# Antibody Fv variants against a DUF2470 domain-containing protein

The target was a DUF2470 domain-containing protein from Chloroflexota.

Target sequence: MCTMIAERASIQGSGKTEKAWISIDSCDIYYDHPDHVDSEHAITLSFSNQIDPINSRISLELTPESAKEIITKIKAALSKGDSLER

Starting Fv, with heavy (HC) and light (LC) chains each numbered sequentially: VH: QVQLQESGPGLVKPSETLSLTCTVSGGSLLSRDYGLGWIRQPPGKGLEWIGSIYRRGRTNYNPSLKSRVTISVDTSKNQFSLKMNSMTAADTAVYYCARIFIYLNPYNVNIPYELFDYWGQGTLVTVSS VL: QSALTQPPSVSGAPGQRVAISCTGSSANIGAGFGVHWYQQLPRTAPKLLIYGNNIRLSGVPDRFSGSQSGTSASLVITGLQPEDEADYFCQSTESSTGRLVFGTGTKVTVL

Backbone model:
């Protein structure tokens, strides 16, 4: 059975393209075959702005292990940031 | 900027095979976000989707044309092609290549929108008797 | 059977409002597949005008607007201008096959 695995996060942020910073409000998270990473499967993060999807796409392909490492380090950074506000 | 340009013969004899090539410049050929398609328009008439090609070689064809149509891609040349067998006078049309932008419905990730964001200028193909 | 239905023509004087309907079914527009609109000026290729029901492509005047309800969609041109005289096509996707389907086309005439 070929089922696309996709999750969506509603976010608020900006991302830098080659030309400019763009506003982003959505991230689609795919688990399937990558196009640009030598791995059978990957996590793809596709950031966009739903007001203008054509002009607001930033994408990353990560090995599953790299995705797990980024999750771990994001959690660590947020924890350290909470400590500074106390 | 993305540009698409059709090339191929403008005249085809009945029963022969049409072969067109589209060269894509200034952007991605195929990806999660982009597919490629062929559309035709008989003189004075509406637009008819012929077929599309997507990443990993997946194709989708108009059922009324499927038995005669093959779409393929050559990533090394940034080109994709249309072959249509058994041409008749009814196949006389302007043939367009176009890029497909793909994004998921804002309210349902399971529903992809697909639309043609860049079009070639078109090439008239006449099937002469 | 798979085409989206549009009126063959609509007309208006400069400054007036015209609306172009795009009638689909529960198998395309009604299933949540978006409606996209193309403008085709005489002897030119179509170009994208509105996508995702109501998003204007950059550079498209705000007198063009799109909407979708149920199994139908509409393109509205307010403040009609002579350069708006063109053919307009809607487009969507059929849910069961993934095929891309165009509307029958509407000629807008500016009087």

All structures and effects on binding were predicted by a model, not measured.

## Variant 1

HC D33->H, HC F101->W and LC L57->M were predicted to weaken binding greatly. HC D33 had formed a salt bridge with target R57, HC F101 had rested against target P53, I54 and R57, and LC L57 had been peripheral. The model could not place the variant reliably, so lost charge pairing and crowding were only possible explanations. The starting design remained the reference.

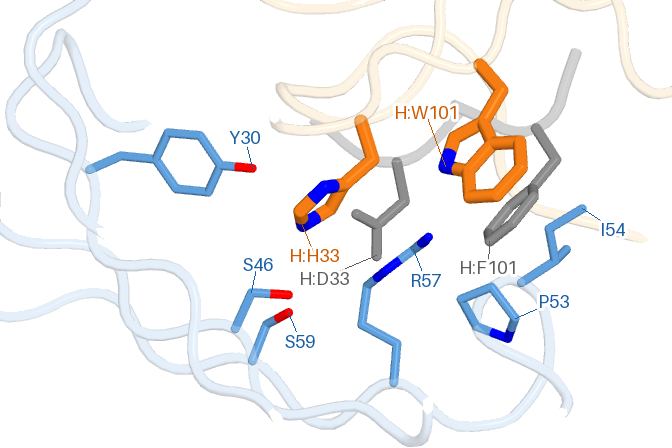
HC D33->H and HC F101->W, with old side chains gray, new ones orange, and target residues including P53, I54 and R57 blue. Here and below, any dashes link polar atoms that lie close in one sampled model; only those that persist from model to model count as bonds in the text.

## Variant 2

With HC N105->S, HC P112->I and LC F33->G, the modelled interface improved. HC I112 reached target M4, whereas the proline had made no lasting contact. HC S105 kept the backbone hydrogen bond to target R8, and LC position 33 stayed uninvolved. Nearby, HC L104 gained packing against target D28, while HC P106 lost its backbone bond to target R8. Added nonpolar contact may have helped, though no replacement was isolated. All three entered the reference.

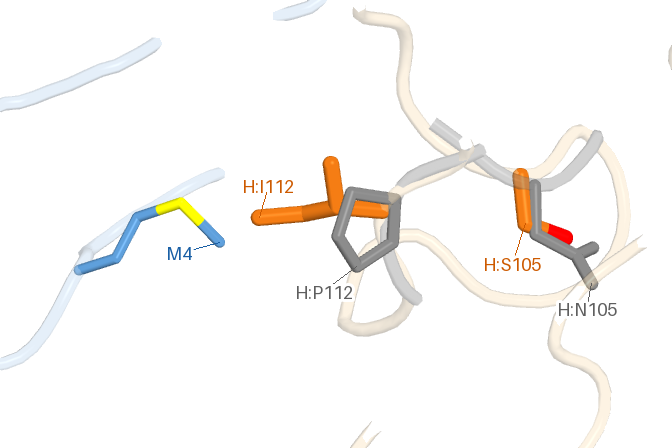
HC N105->S and HC P112->I with target M4.

## Variant 3

LC G98->S left predicted binding about the same. Neither glycine nor serine at this CDR-L3 position engaged the target consistently, which probably explained the indifference. The reference kept glycine.

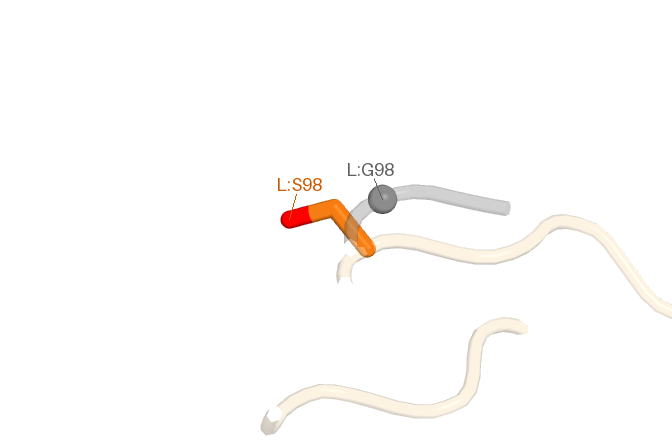
LC G98->S, with no target residue near enough to draw.

## Variant 4

The variant carrying HC L104->P, HC P106->A and LC I55->R was predicted to bind worse. HC L104 had packed against target D28 and Y30 and bonded to target R8 through its backbone; proline only grazed them. HC I112 also lost target M4. Gains included hydrogen bonds from the HC A106 backbone to target R8 and from LC R55 to the target Q50 backbone, but these apparently did not compensate. The reference was retained.

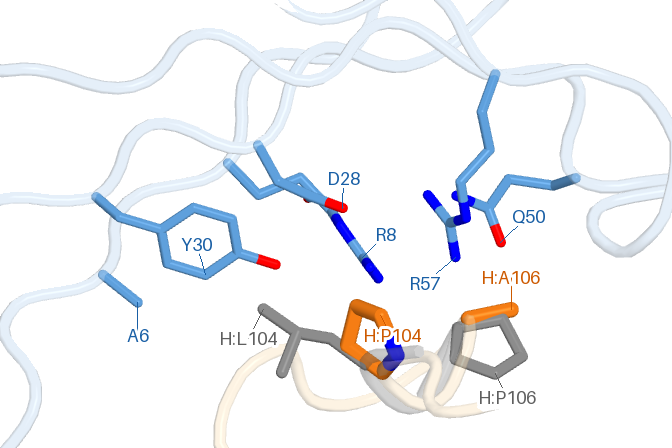
HC L104->P and HC P106->A near target R8, D28 and Y30.

## Variant 5

HC S31->Y, HC R32->T and HC R55->L made the Fv far less likely to bind, by the model. HC R32 had paired with target D32 and lain against target Y30 and T44, while HC R55 had paired with target D32 and D35. HC S31 had been marginal. No dependable arrangement emerged, plausibly because this acidic patch lost its positive partners. The replacements were dropped.

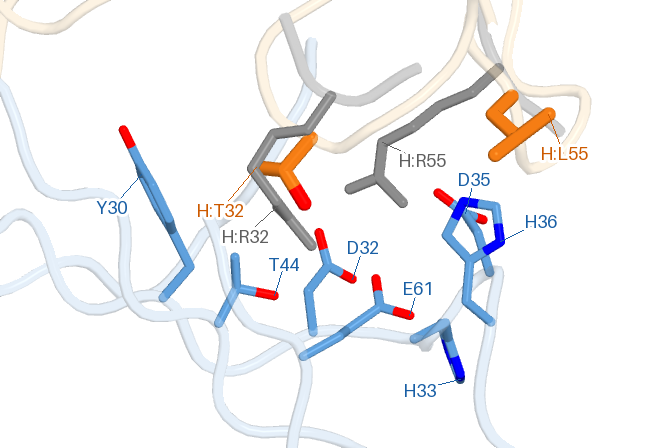
HC R32->T and HC R55->L near target Y30, D32, D35 and T44.

## Variant 6

After HC R56->M, HC L104->M and LC Y51->K, the modelled interface deteriorated sharply. In the reference, HC R56 lay against target H33, and HC L104 against target D28 and Y30. The framework residue LC Y51 covered target P53 and I54 and hydrogen-bonded to target D52 and the I54 backbone. Lysine may have been a poor substitute for that ring, but the complex was too uncertain to tell. Nothing was carried forward.

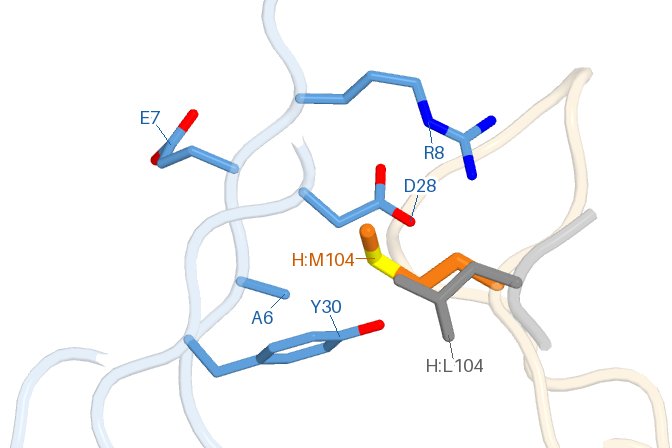
HC L104->M near target R8, D28 and Y30.

## Variant 7

Much weaker binding was predicted for HC R32->K, HC D33->E and HC Y103->G. The CDR-H1 replacements preserved the charges facing target D32 and R57 but altered their reach and geometry. Glycine removed the ring lying on target P53 and could have loosened CDR-H3. Without a trustworthy placement, these possibilities could not be separated, and the reference stood.

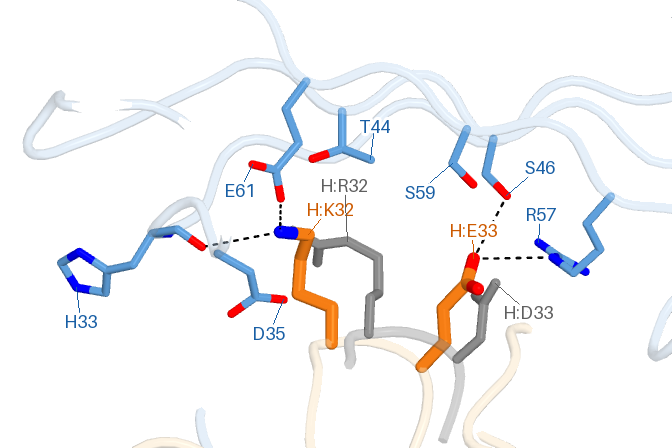
HC R32->K and HC D33->E near target H33, D35, T44 and R57.

## Variant 8

HC F101->V alone was predicted to strengthen binding. Phenylalanine had contacted target P53, I54 and R57, whereas valine kept only I54. However, HC Y103 now packed against target I54 too, and backbone hydrogen bonds appeared between HC R32 and target D35 and between HC P106 and target R8. The smaller side chain seemed to let the surrounding loops settle more closely. This variant became the reference.

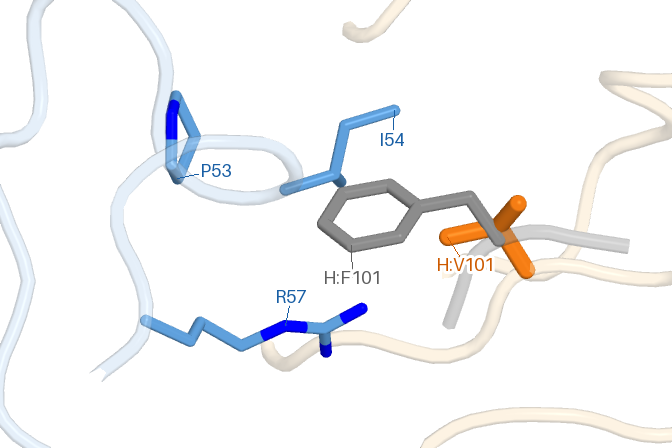
HC F101->V with target P53, I54 and R57.

## Variant 9

The modelled interface deteriorated with HC R58->W, HC N60->F and HC V109->R. From previously idle CDR-H2 positions, HC W58 reached target C2 and HC F60 brushed target M1. HC R109 exchanged valine's packing on target A6 and R8 for a salt bridge to target E7 and a bond to the A6 backbone. HC L104 meanwhile lost target Y30. The new contacts were perhaps worth less than those displaced, and the reference was unchanged.

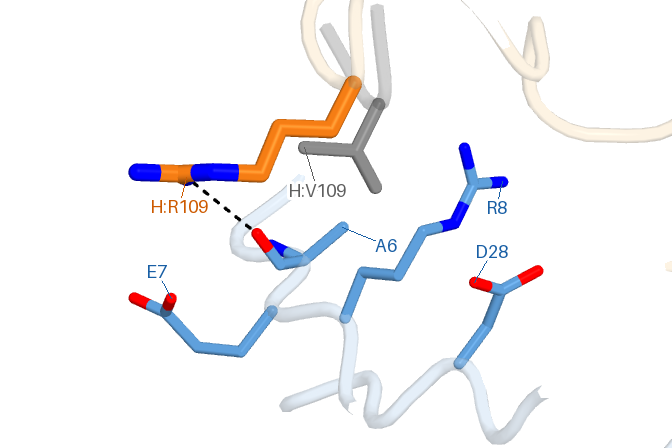
HC V109->R with target A6, E7, R8 and D28.

## Variant 10

By the model, HC S105->N, HC Y107->K and HC V109->P made binding less likely. The restored HC N105 kept its backbone bond to target R8, and HC position 107 stayed peripheral. HC P109 largely lost valine's packing on target A6 and R8, and the HC L104 backbone bond to target R8 disappeared. Proline may have distorted the loop, though it was not tested alone. The variant was set aside.

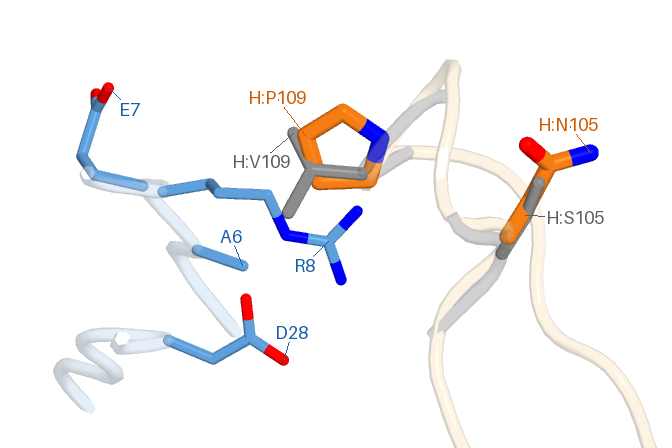
HC V109->P and HC S105->N with target A6, E7, R8 and D28.

## Variant 11

HC R55->G was predicted to weaken binding. The arginine's salt bridges to target D32 and D35 vanished, along with its hydrogen bond to the target H33 backbone, and glycine only skimmed target D35. This single replacement supported the inference that the acidic patch favored a long, positive partner. The reference kept arginine.

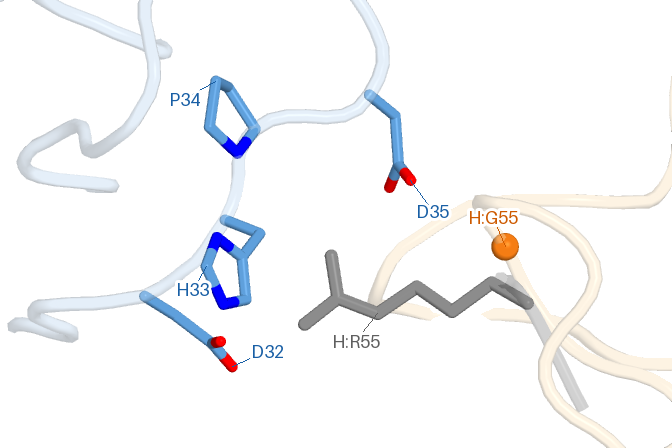
HC R55->G with target D32, H33, P34 and D35.

## Variant 12

With HC Y107->K alone, the modelled interface was essentially unchanged. Both side chains made only glancing contact with target R8. This suggested that the decline in variant 10 had involved its other replacements. Lysine was not adopted here.

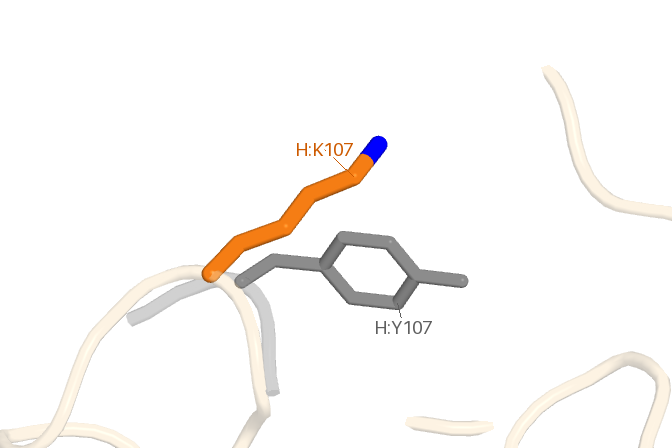
HC Y107->K, with no target residue close enough to show.

## Variant 13

The combination of HC V101->M, HC V109->W and LC Y51->I was predicted to bind far worse. Larger side chains replaced the valines facing target I54 and target A6 and R8. Isoleucine lacked the ring and hydroxyl that LC Y51 had presented to target D52, P53 and I54. The model settled on no convincing complex, leaving crowding and tyrosine loss as unresolved candidates. The reference stayed.

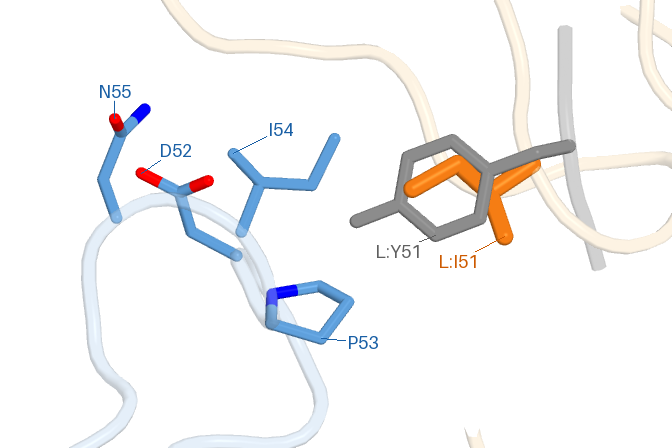
LC Y51->I with target D52, P53, I54 and N55.

## Variant 14

On its own, HC L104->M made the Fv less likely to bind, by the model. Methionine kept target Y30 and reached target M4, but lost the packing on target D28 and the backbone bond to target R8. Leucine's branched shape therefore seemed to matter beyond its hydrophobicity, and it was retained.

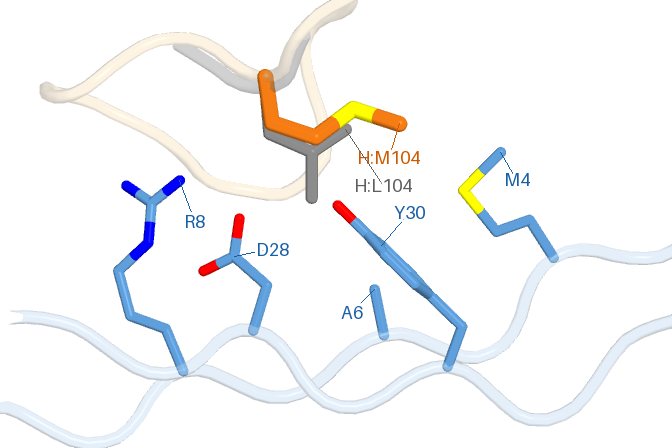
HC L104->M near target M4, R8, D28 and Y30.

## Variant 15

HC D33->W, HC Y107->K and LC G98->R together were predicted to strengthen binding. Tryptophan gave up the salt bridge to target R57 but still lay against that residue, and extended across target Y30, T44 and S46. HC K107 hardly met target R8, and LC R98 made no persistent contact. Broader packing on the target's strands was a plausible explanation, since HC Y107->K alone had been neutral, but tryptophan's contribution was not isolated. All three joined the reference.

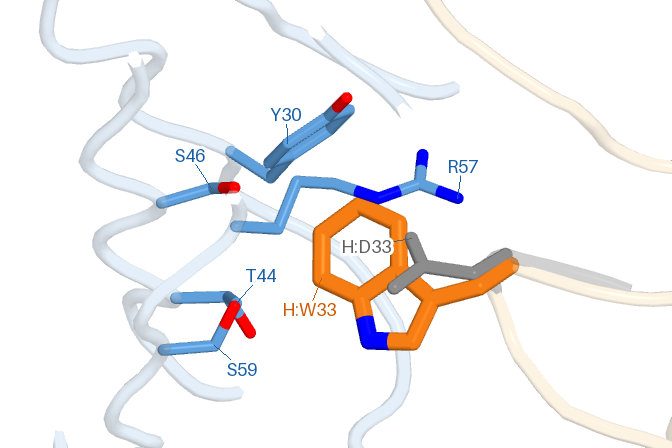
HC D33->W with target Y30, T44, S46, R57 and S59.

## Variant 16

With HC S31->R, HC L104->A and HC V109->R, the modelled interface deteriorated severely. HC A104 scarcely reached target R8, D28 and Y30, and HC R31 stayed marginal. HC W33 lost target T44, and HC I112 lost target M4. HC R109 again paired with target E7, and HC L115 gained target I54, but these gains apparently could not offset the lost packing. The reference was kept.

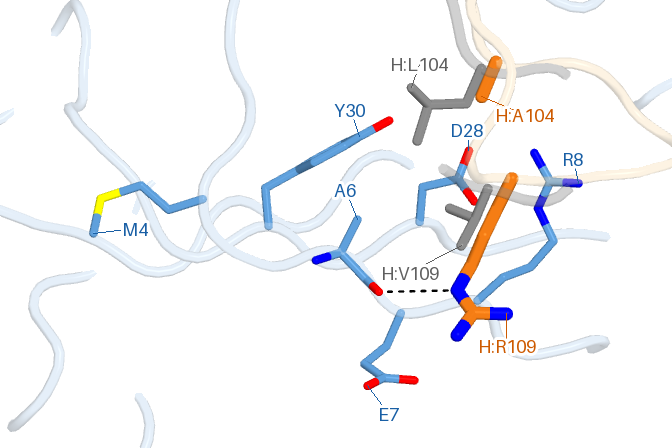
HC V109->R and HC L104->A near target A6, E7, R8, D28 and Y30.

## What the predictions favored

Variant 15 was the best design overall and was predicted to bind far better than the start. It carried HC D33->W, F101->V, N105->S, Y107->K and P112->I, with LC F33->G and G98->R.

Final sequence: VH: QVQLQESGPGLVKPSETLSLTCTVSGGSLLSRWYGLGWIRQPPGKGLEWIGSIYRRGRTNYNPSLKSRVTISVDTSKNQFSLKMNSMTAADTAVYYCARIVIYLSPKNVNIIYELFDYWGQGTLVTVSS VL: QSALTQPPSVSGAPGQRVAISCTGSSANIGAGGGVHWYQQLPRTAPKLLIYGNNIRLSGVPDRFSGSQSGTSASLVITGLQPEDEADYFCQSTESSTRRLVFGTGTKVTVL

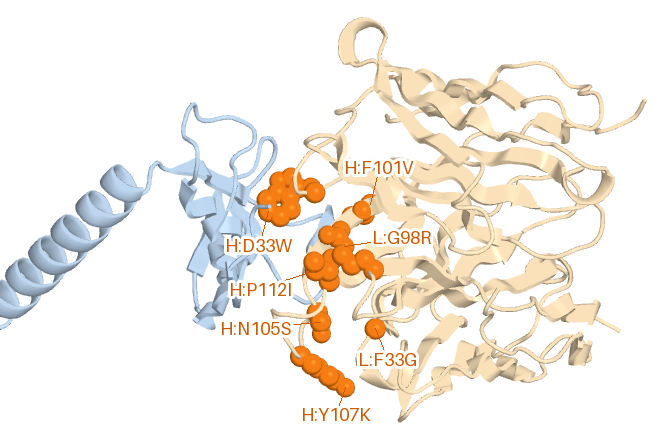
The whole final complex, with the target pale blue, the binder pale orange and side chains differing from the start as orange spheres.

The predictions favored arginines at HC 32 and 55, facing the acidic patch of target D32 and D35, with HC R56 against target H33. Beside them, the best design laid a broad aromatic side chain at HC 33 across target Y30, T44, S46 and R57. Around target P53 and I54, the model preferred compact valine to phenylalanine at HC 101, alongside HC Y103, LC Y51 and LC I55.

Along the target's strands, it favored leucine at HC 104 against target D28 and Y30, with the backbone of HC 104 to 106 holding target R8. Branched nonpolar residues at HC 109 and 112 covered target A6 and M4, respectively. HC 107 and LC 98 tolerated change.

The clearest things to avoid were removing HC R55 and replacing HC L104. Replacing HC R32, HC V109 or LC Y51 also always accompanied weaker predicted binding, though only in combinations. Variants that gained peripheral contacts while disturbing those of HC L104 consistently fared worse in the model.